Side-chain replacements in a nanobody directed at a KANL3/Tex30 hydrolase-like protein

Target sequence: MFLKPTVSRAEGLVIGGKSMGGRIASMVAEEAGVAGVVCFGYPFHPPGKPDRLRTAHLEPIRTPVLILQGERDPFGRREEVAGYGLSEQVRLHWLVDGDHGLKPRKASGRTEAENLAEAVGEAARFVFEVTGG

Starting nanobody sequence: QVQLVESGGGVVQAGGSLRLSCAASGSLADANAIAWYRQAPGNVRRLVAAIYSRFGITNYEDSVRGRFTISRDNAENTVSLQMNSLKPEDTAIYYCNVFSMDLDFLIVKLSWGQGTQVTVSS

Structure prediction before any mutation:
Amino acid sequence: MFLKPTVSRAEGLVIGGKSMGGRIASMVAEEAGVAGVVCFGYPFHPPGKPDRLRTAHLEPIRTPVLILQGERDPFGRREEVAGYGLSEQVRLHWLVDGDHGLKPRKASGRTEAENLAEAVGEAARFVFEVTGG
Amino acid sequence: QVQLVESGGGVVQAGGSLRLSCAASGSLADANAIAWYRQAPGNVRRLVAAIYSRFGITNYEDSVRGRFTISRDNAENTVSLQMNSLKPEDTAIYYCNVFSMDLDFLIVKLSWGQGTQVTVSS
């Protein structure tokens, strides 16, 4: 439905966002006909309400989706997400000890900058893949 | 949209050095990552080196670590790749790449240069 304007390489449009922005991007992706979605910190459920899942549209989704998620993200921790029935098109990349902003605790031995750089690198690789490299 | 122009490629003997440069038509200040990729004949394009701009972190493919250095010059709006101790297996087309995200507007951009050939003869 939406225009498919050229994004950098003229291969297709990739959209994305942080938290709710990423969820919105994933919800409009199929109708918009985009090549892929990148989400930083997907809000799988409200903190403290793990049964209020926001995954229904991700179960049948055919658009590639990359979710860059902190292991300790209160909106969806690594151990919780392992049990979700997500489409094979949804790829999770976990940032060590990261919270909702991908920020690790000092005791983890990782820095925020290292986690964010890893996440950006994975996002760039994903965009390269889905736009035809 | 940022346009990128690579330069500095050429033919060099094994053990030699080359310095690649990537000039950007727009500001690189908002880039999340700036990188060099390479594509050898018959192979896929692979990451060689990256700068994750806001954090000052660099990353290198294992085969080039210690031999190649990526650097950024904000004043000249360029990114360079210094390649030392070149080997025949470094022969490839080298591409400059800029990755930008504006998460407030759901925009993700990946920009490529046209590439510059590097040929290392034995």

The target was a KANL3/Tex30 alpha/beta hydrolase-like domain-containing protein from a Dehalococcoidia bacterium, possibly a single domain of it, and the binder was a 122-residue nanobody (VHH). Residues are numbered sequentially along each chain, not by an antibody scheme. All structures and effects described here were predicted by computation and have not been verified by experiment.

The site comprised a largely nonpolar helical face, from target A113 to F128, and a neighbouring region containing the strand residues I15 to K18 and F40. The binder initially met the helix through N32 in CDR1, Y52, F55 and I57 in CDR2, F99 and L110 in CDR3, and framework R45 and W112. Its CDR3 residues M101, L103, L106 and V108 lay against the strand region, where L106 formed a backbone hydrogen bond with target G16. Each design carried one replacement in the best binder so far, termed the parent.

With N32D applied in CDR1, predicted binding to the target was enhanced. The asparagine had rested against target V120, whereas the aspartate only grazed it, and binder F55 gained a contact with that valine. Aromatic packing on V120 may have helped, although the new negative charge had no evident partner. N32D was carried forward.

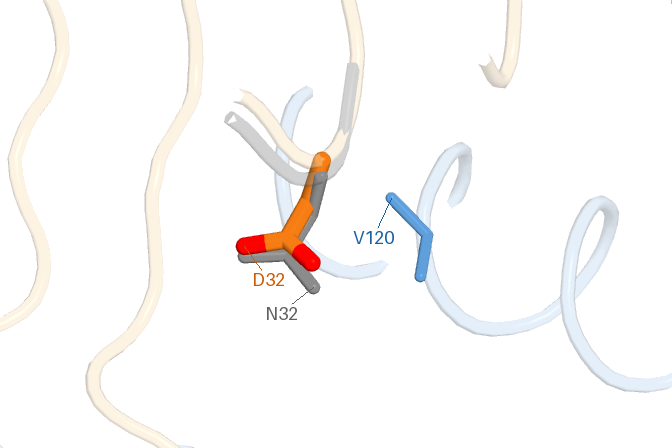
Binder replacement N32D beside target V120, with the old side chain in gray, the new one in orange and the target in blue. Throughout, dashed lines are the polar contacts of just the one model drawn; some don't hold up in repeat predictions, and the text doesn't count them.

Once F99Y was in the sequence, computed affinity was far lower. In the parent, this CDR3 phenylalanine covered target V120, A123, A124 and V127, but the variant could not be placed reliably. The added hydroxyl would probably be costly to bury among side chains that offer it no hydrogen bond.

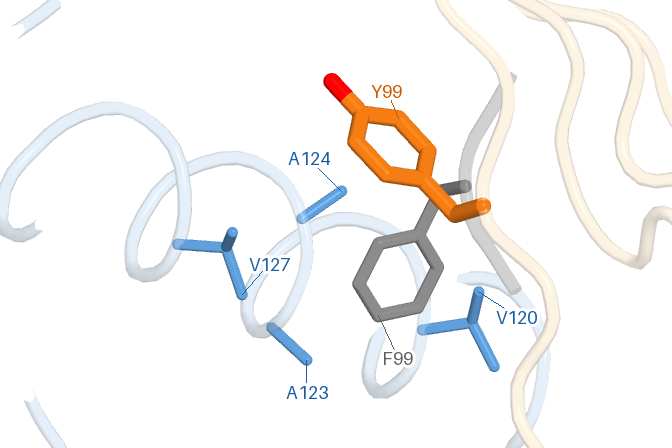
F99Y with target V120, A123, A124 and V127.

The CDR2 replacement I57Y was evaluated next, and the prediction was a loss of affinity. Tyrosine touched the same target residues as isoleucine, A113, E114 and A117, but binder F55 lost its contact with A113. The larger ring may have disturbed its neighbour in the loop without reaching any new surface. I57 was retained.

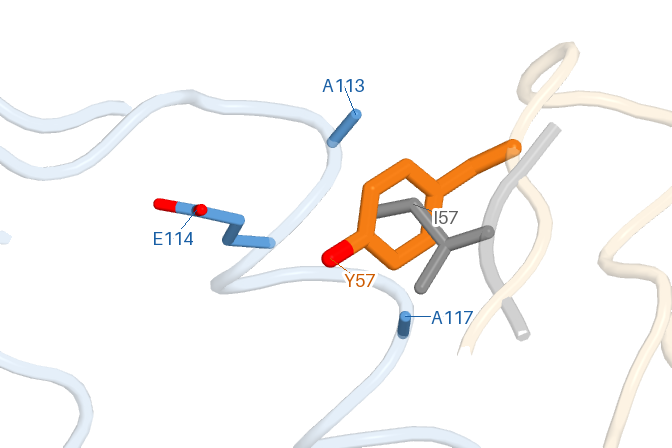
I57Y with target A113, E114 and A117.

The L106Q variant was expected to bind far more weakly than the parent. The CDR3 leucine only brushed target V14, I15 and G16 in this parent, yet no dependable binding mode emerged with glutamine. Such light contacts did not explain so large an effect, though a polar amide might suit the strand edge or the loop's own packing poorly.

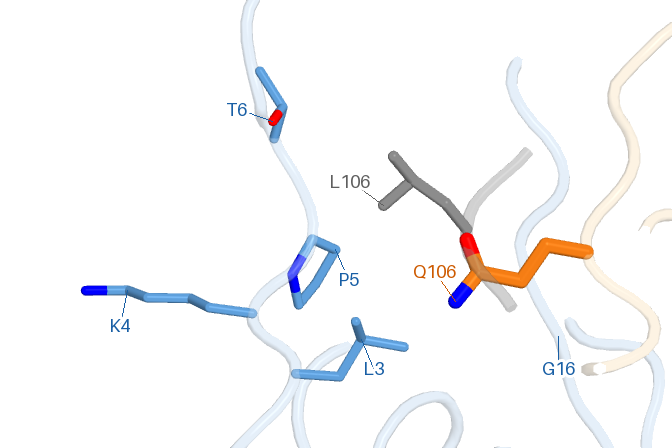
L106Q laid onto the parent's pose, with target L3, K4, P5, T6 and G16.

For M101I, also in CDR3, the predicted outcome was a large loss of affinity. Methionine had lain against target F40, and the position of the isoleucine variant on the target was uncertain. Since both residues are hydrophobic, shape was the likelier cause: a flexible, unbranched chain can reach an aromatic ring that a shorter, beta-branched one may miss.

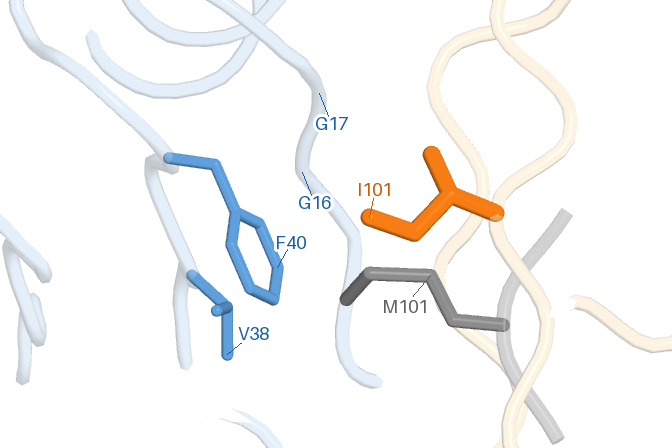
M101I with target G16, G17, V38 and F40.

With L106R applied, modelled binding was greatly reduced. The leucine's glancing contacts with target V14, I15 and G16 gave way to a complex that could not be defined with confidence. Together with the glutamine result, this suggested that the position tolerated polar side chains poorly, whether charged or neutral.

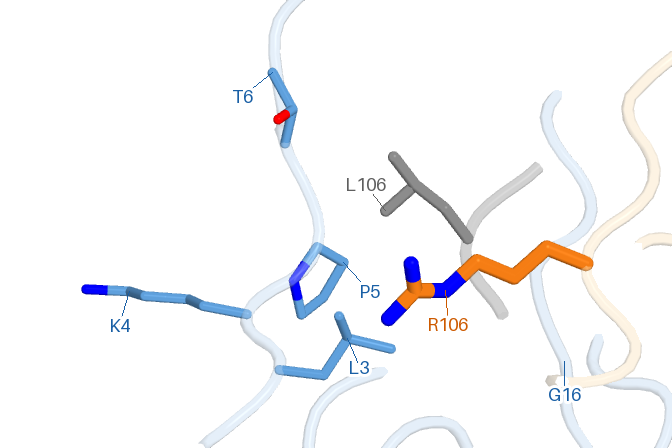
L106R laid onto the parent's pose, with target L3, K4, P5, T6 and G16.

Once F99M was introduced, predicted affinity fell sharply. The variant had no reliable placement to compare with the phenylalanine's fit on target V120, A123, A124 and V127. Nonpolar character alone was apparently insufficient, perhaps because a flat, rigid ring fills the space over two small alanines better than a flexible chain does.

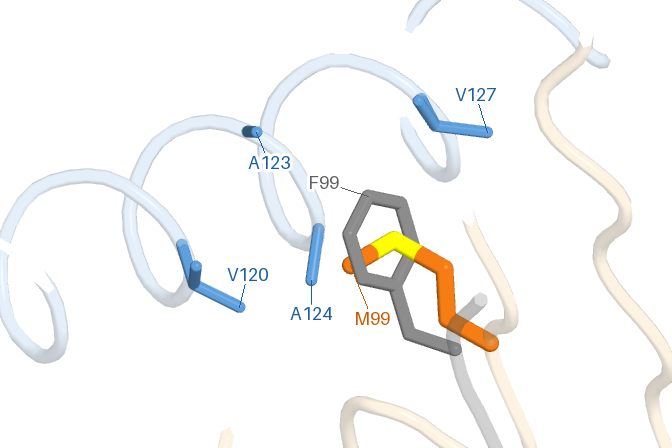
F99M with target V120, A123, A124 and V127.

Evaluation of I57V returned a predicted loss of affinity. Valine preserved the contacts with target A113 and A117 but no longer reached E114. The extra carbon of isoleucine therefore seemed to provide useful packing against the helix. The parent still carried N32D alone.

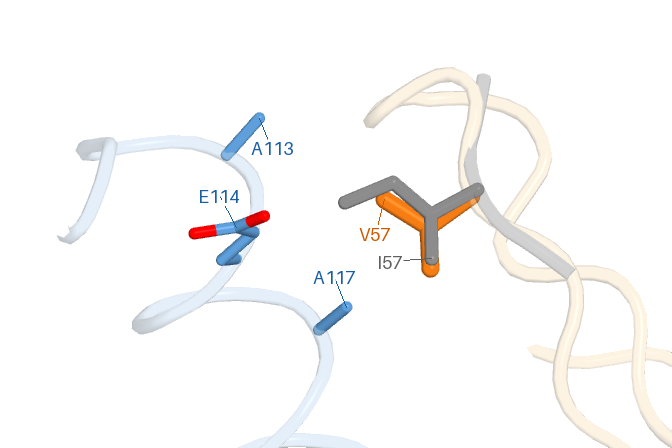
I57V with target A113, E114 and A117.

The CDR2 variant F55L was expected to bind about as tightly as the parent. Phenylalanine had contacted target A113, L116, A117 and V120, whereas leucine met E118, G121 and E122 in a different binding pose. The tie thus did not show that leucine could fill the ring's original place, and the replacement was not adopted.

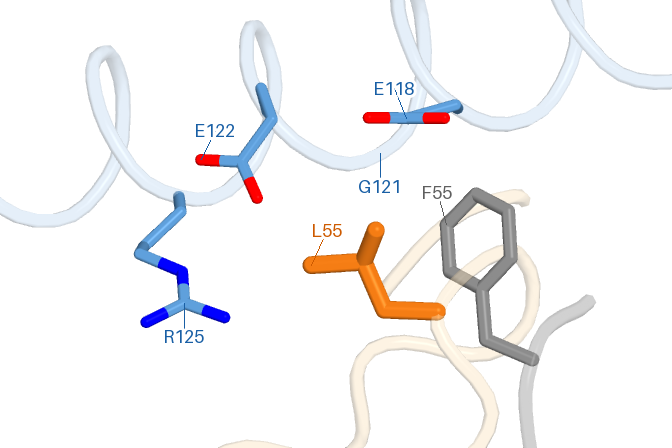
F55L with the parent laid onto the new pose, beside target E118, G121, E122 and R125.

For F99W, the computed outcome was a severe loss of affinity. No trustworthy arrangement was found for the variant, and the indole may have been too bulky for the patch formed by target V120, A123, A124 and V127. With tyrosine and methionine also disfavored, this patch appeared to select for both the size and the nonpolar ring of phenylalanine.

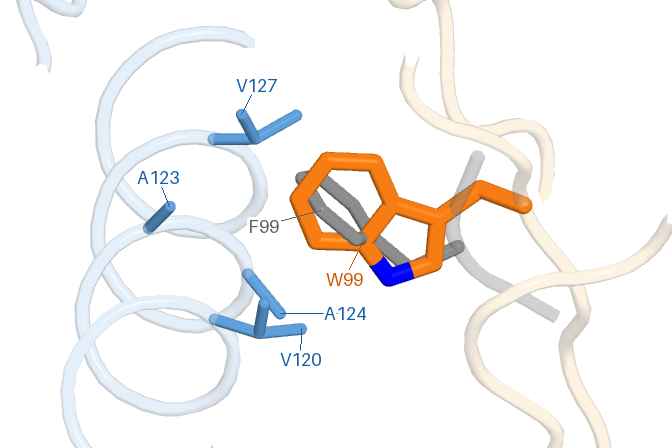
F99W with target V120, A123, A124 and V127.

With F55Y applied, binding was predicted to be enhanced. Tyrosine lay on target A113, L116, A117 and V120, just as phenylalanine had, so the contacts did not account for the gain. One possibility was that a hydroxyl could remain solvated here while the ring kept its packing. The design carrying N32D and F55Y became the parent.

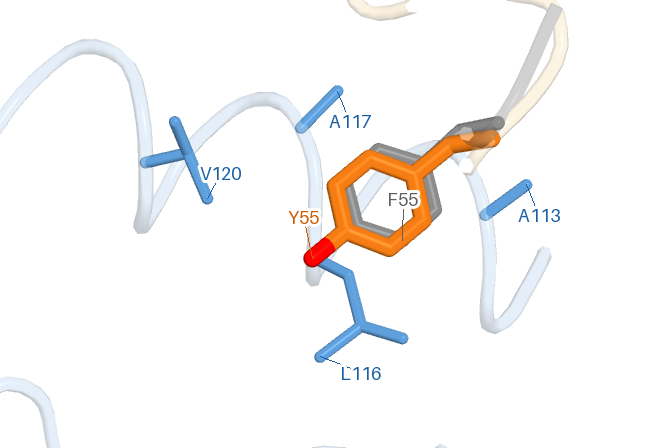
F55Y with target A113, L116, A117 and V120.

Once I57W was in the sequence, modelled affinity was much lower. Isoleucine sat against target A113 and A117 in this parent, but tryptophan only skimmed A117 and the binder shifted. Binder Y52, Y55 and F99 lost contacts with target A117, A113 and V120, respectively. New contacts from binder Y37 to target F128, and from binder M101 to target V120 and A123, evidently did not compensate. As with tyrosine, a large ring at position 57 seemed to unsettle the surrounding packing.

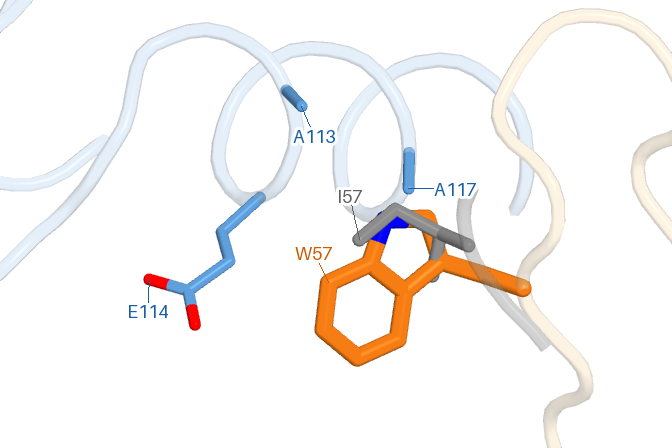
I57W with target A113, E114 and A117.

L106I was assessed, and the prediction was weaker binding. In the current parent, leucine packed against target G16 and shared a backbone hydrogen bond with it. Isoleucine lacked that bond and made only marginal contact with target V14, I15 and G16, while binder L103 lost its hold on target G17 and K18. Branching next to the backbone may have hindered the loop's approach to the strand.

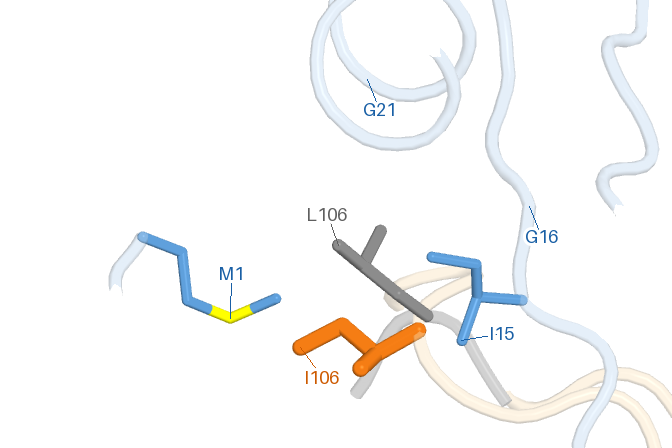
L106I with target M1, I15, G16 and G21.

The CDR3 variant L110K was expected to bind much less tightly than the parent. Leucine had covered target V127 and F128, and with lysine the binding geometry was unresolved. Placing a charged amine against these hydrophobic residues would probably strip it of water without supplying a countercharge.

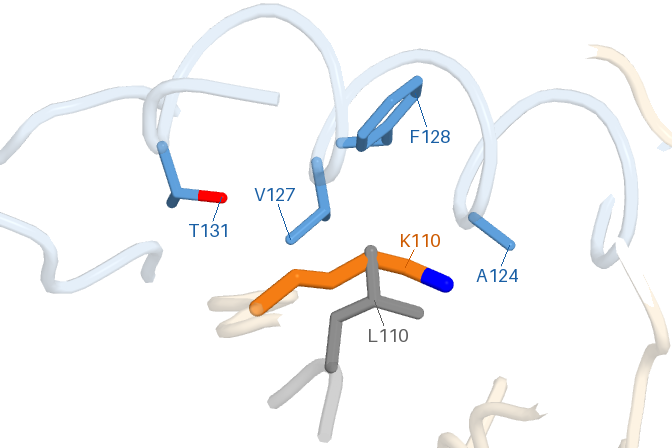
L110K laid onto the parent's pose, with target A124, V127, F128 and T131.

For L110M, the predicted outcome was a large gain of affinity. Methionine kept the contacts with target V127 and F128 and also reached A124. Elsewhere, binder L103 gained target G16 and lost K18, and binder V108 lost a backbone hydrogen bond with target V14. The longer, more flexible nonpolar chain plausibly fitted the helix well enough to outweigh those losses. L110M was added to the parent.

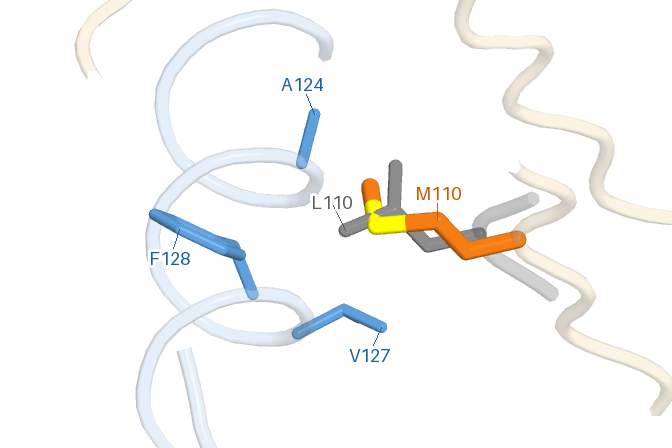
L110M with target A124, V127 and F128.

With Y52E applied in CDR2, computed binding was reduced. Tyrosine had spanned target A117, V120 and G121, and glutamate kept only the first two. Binder Y55 also lost target A117 and V120, although binder R54 gained target L116. A carboxylate was probably a poor substitute for a ring able to lie flat over the glycine, and Y52 was retained.

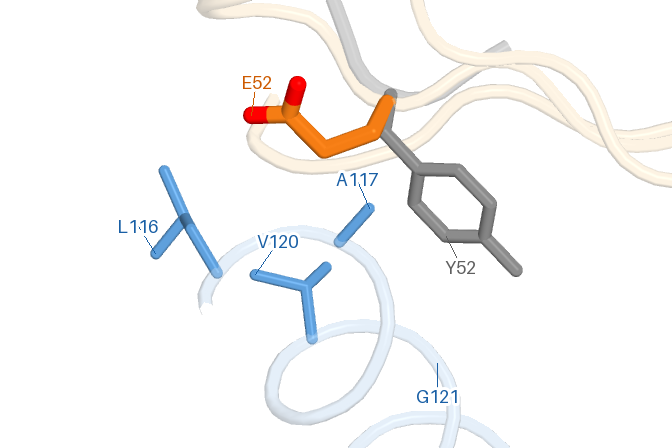
Y52E with target L116, A117, V120 and G121.

The best design overall combined N32D, F55Y and L110M. It was predicted to bind far better than the starting nanobody, and its interface was modelled with confidence.

Final nanobody sequence: QVQLVESGGGVVQAGGSLRLSCAASGSLADADAIAWYRQAPGNVRRLVAAIYSRYGITNYEDSVRGRFTISRDNAENTVSLQMNSLKPEDTAIYYCNVFSMDLDFLIVKMSWGQGTQVTVSS

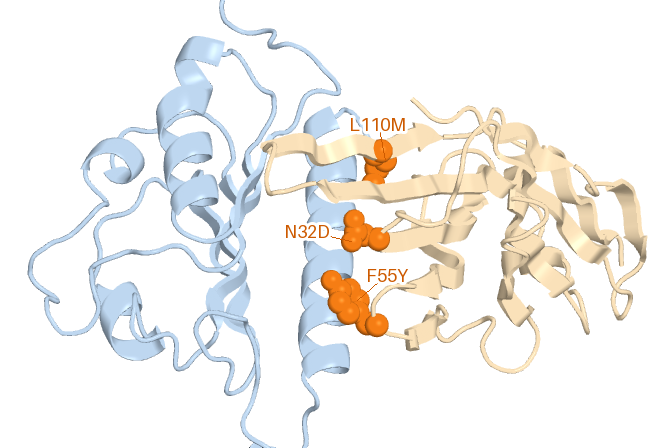
The whole final complex, with the target in pale blue, the binder in pale orange and the side chains changed by N32D, F55Y and L110M as orange spheres.

Taken together, the predictions favored closely fitted, mostly nonpolar coverage of the target helix. In the binder, this meant phenylalanine at 99 over target V120, A123, A124 and V127, and methionine at 110 across target A124, V127 and F128, with framework Y37, R45 and W112 also meeting F128. In CDR2 they favored tyrosines at 52 and 55 beside a medium-sized isoleucine at 57. Aspartate was preferred to asparagine at binder position 32, on the margin of the interface.

Along the target strands, the predictions favored methionine at binder position 101 against target F40, and leucine at 106 with its backbone bonded to target G16. Binder L103 and V108 contributed contacts but were not varied. The binder changes to avoid were charged or polar side chains at 106, lysine at 110, glutamate at 52, beta-branched isoleucine at 101 or 106, valine or a large aromatic at 57, and even close relatives of phenylalanine at 99.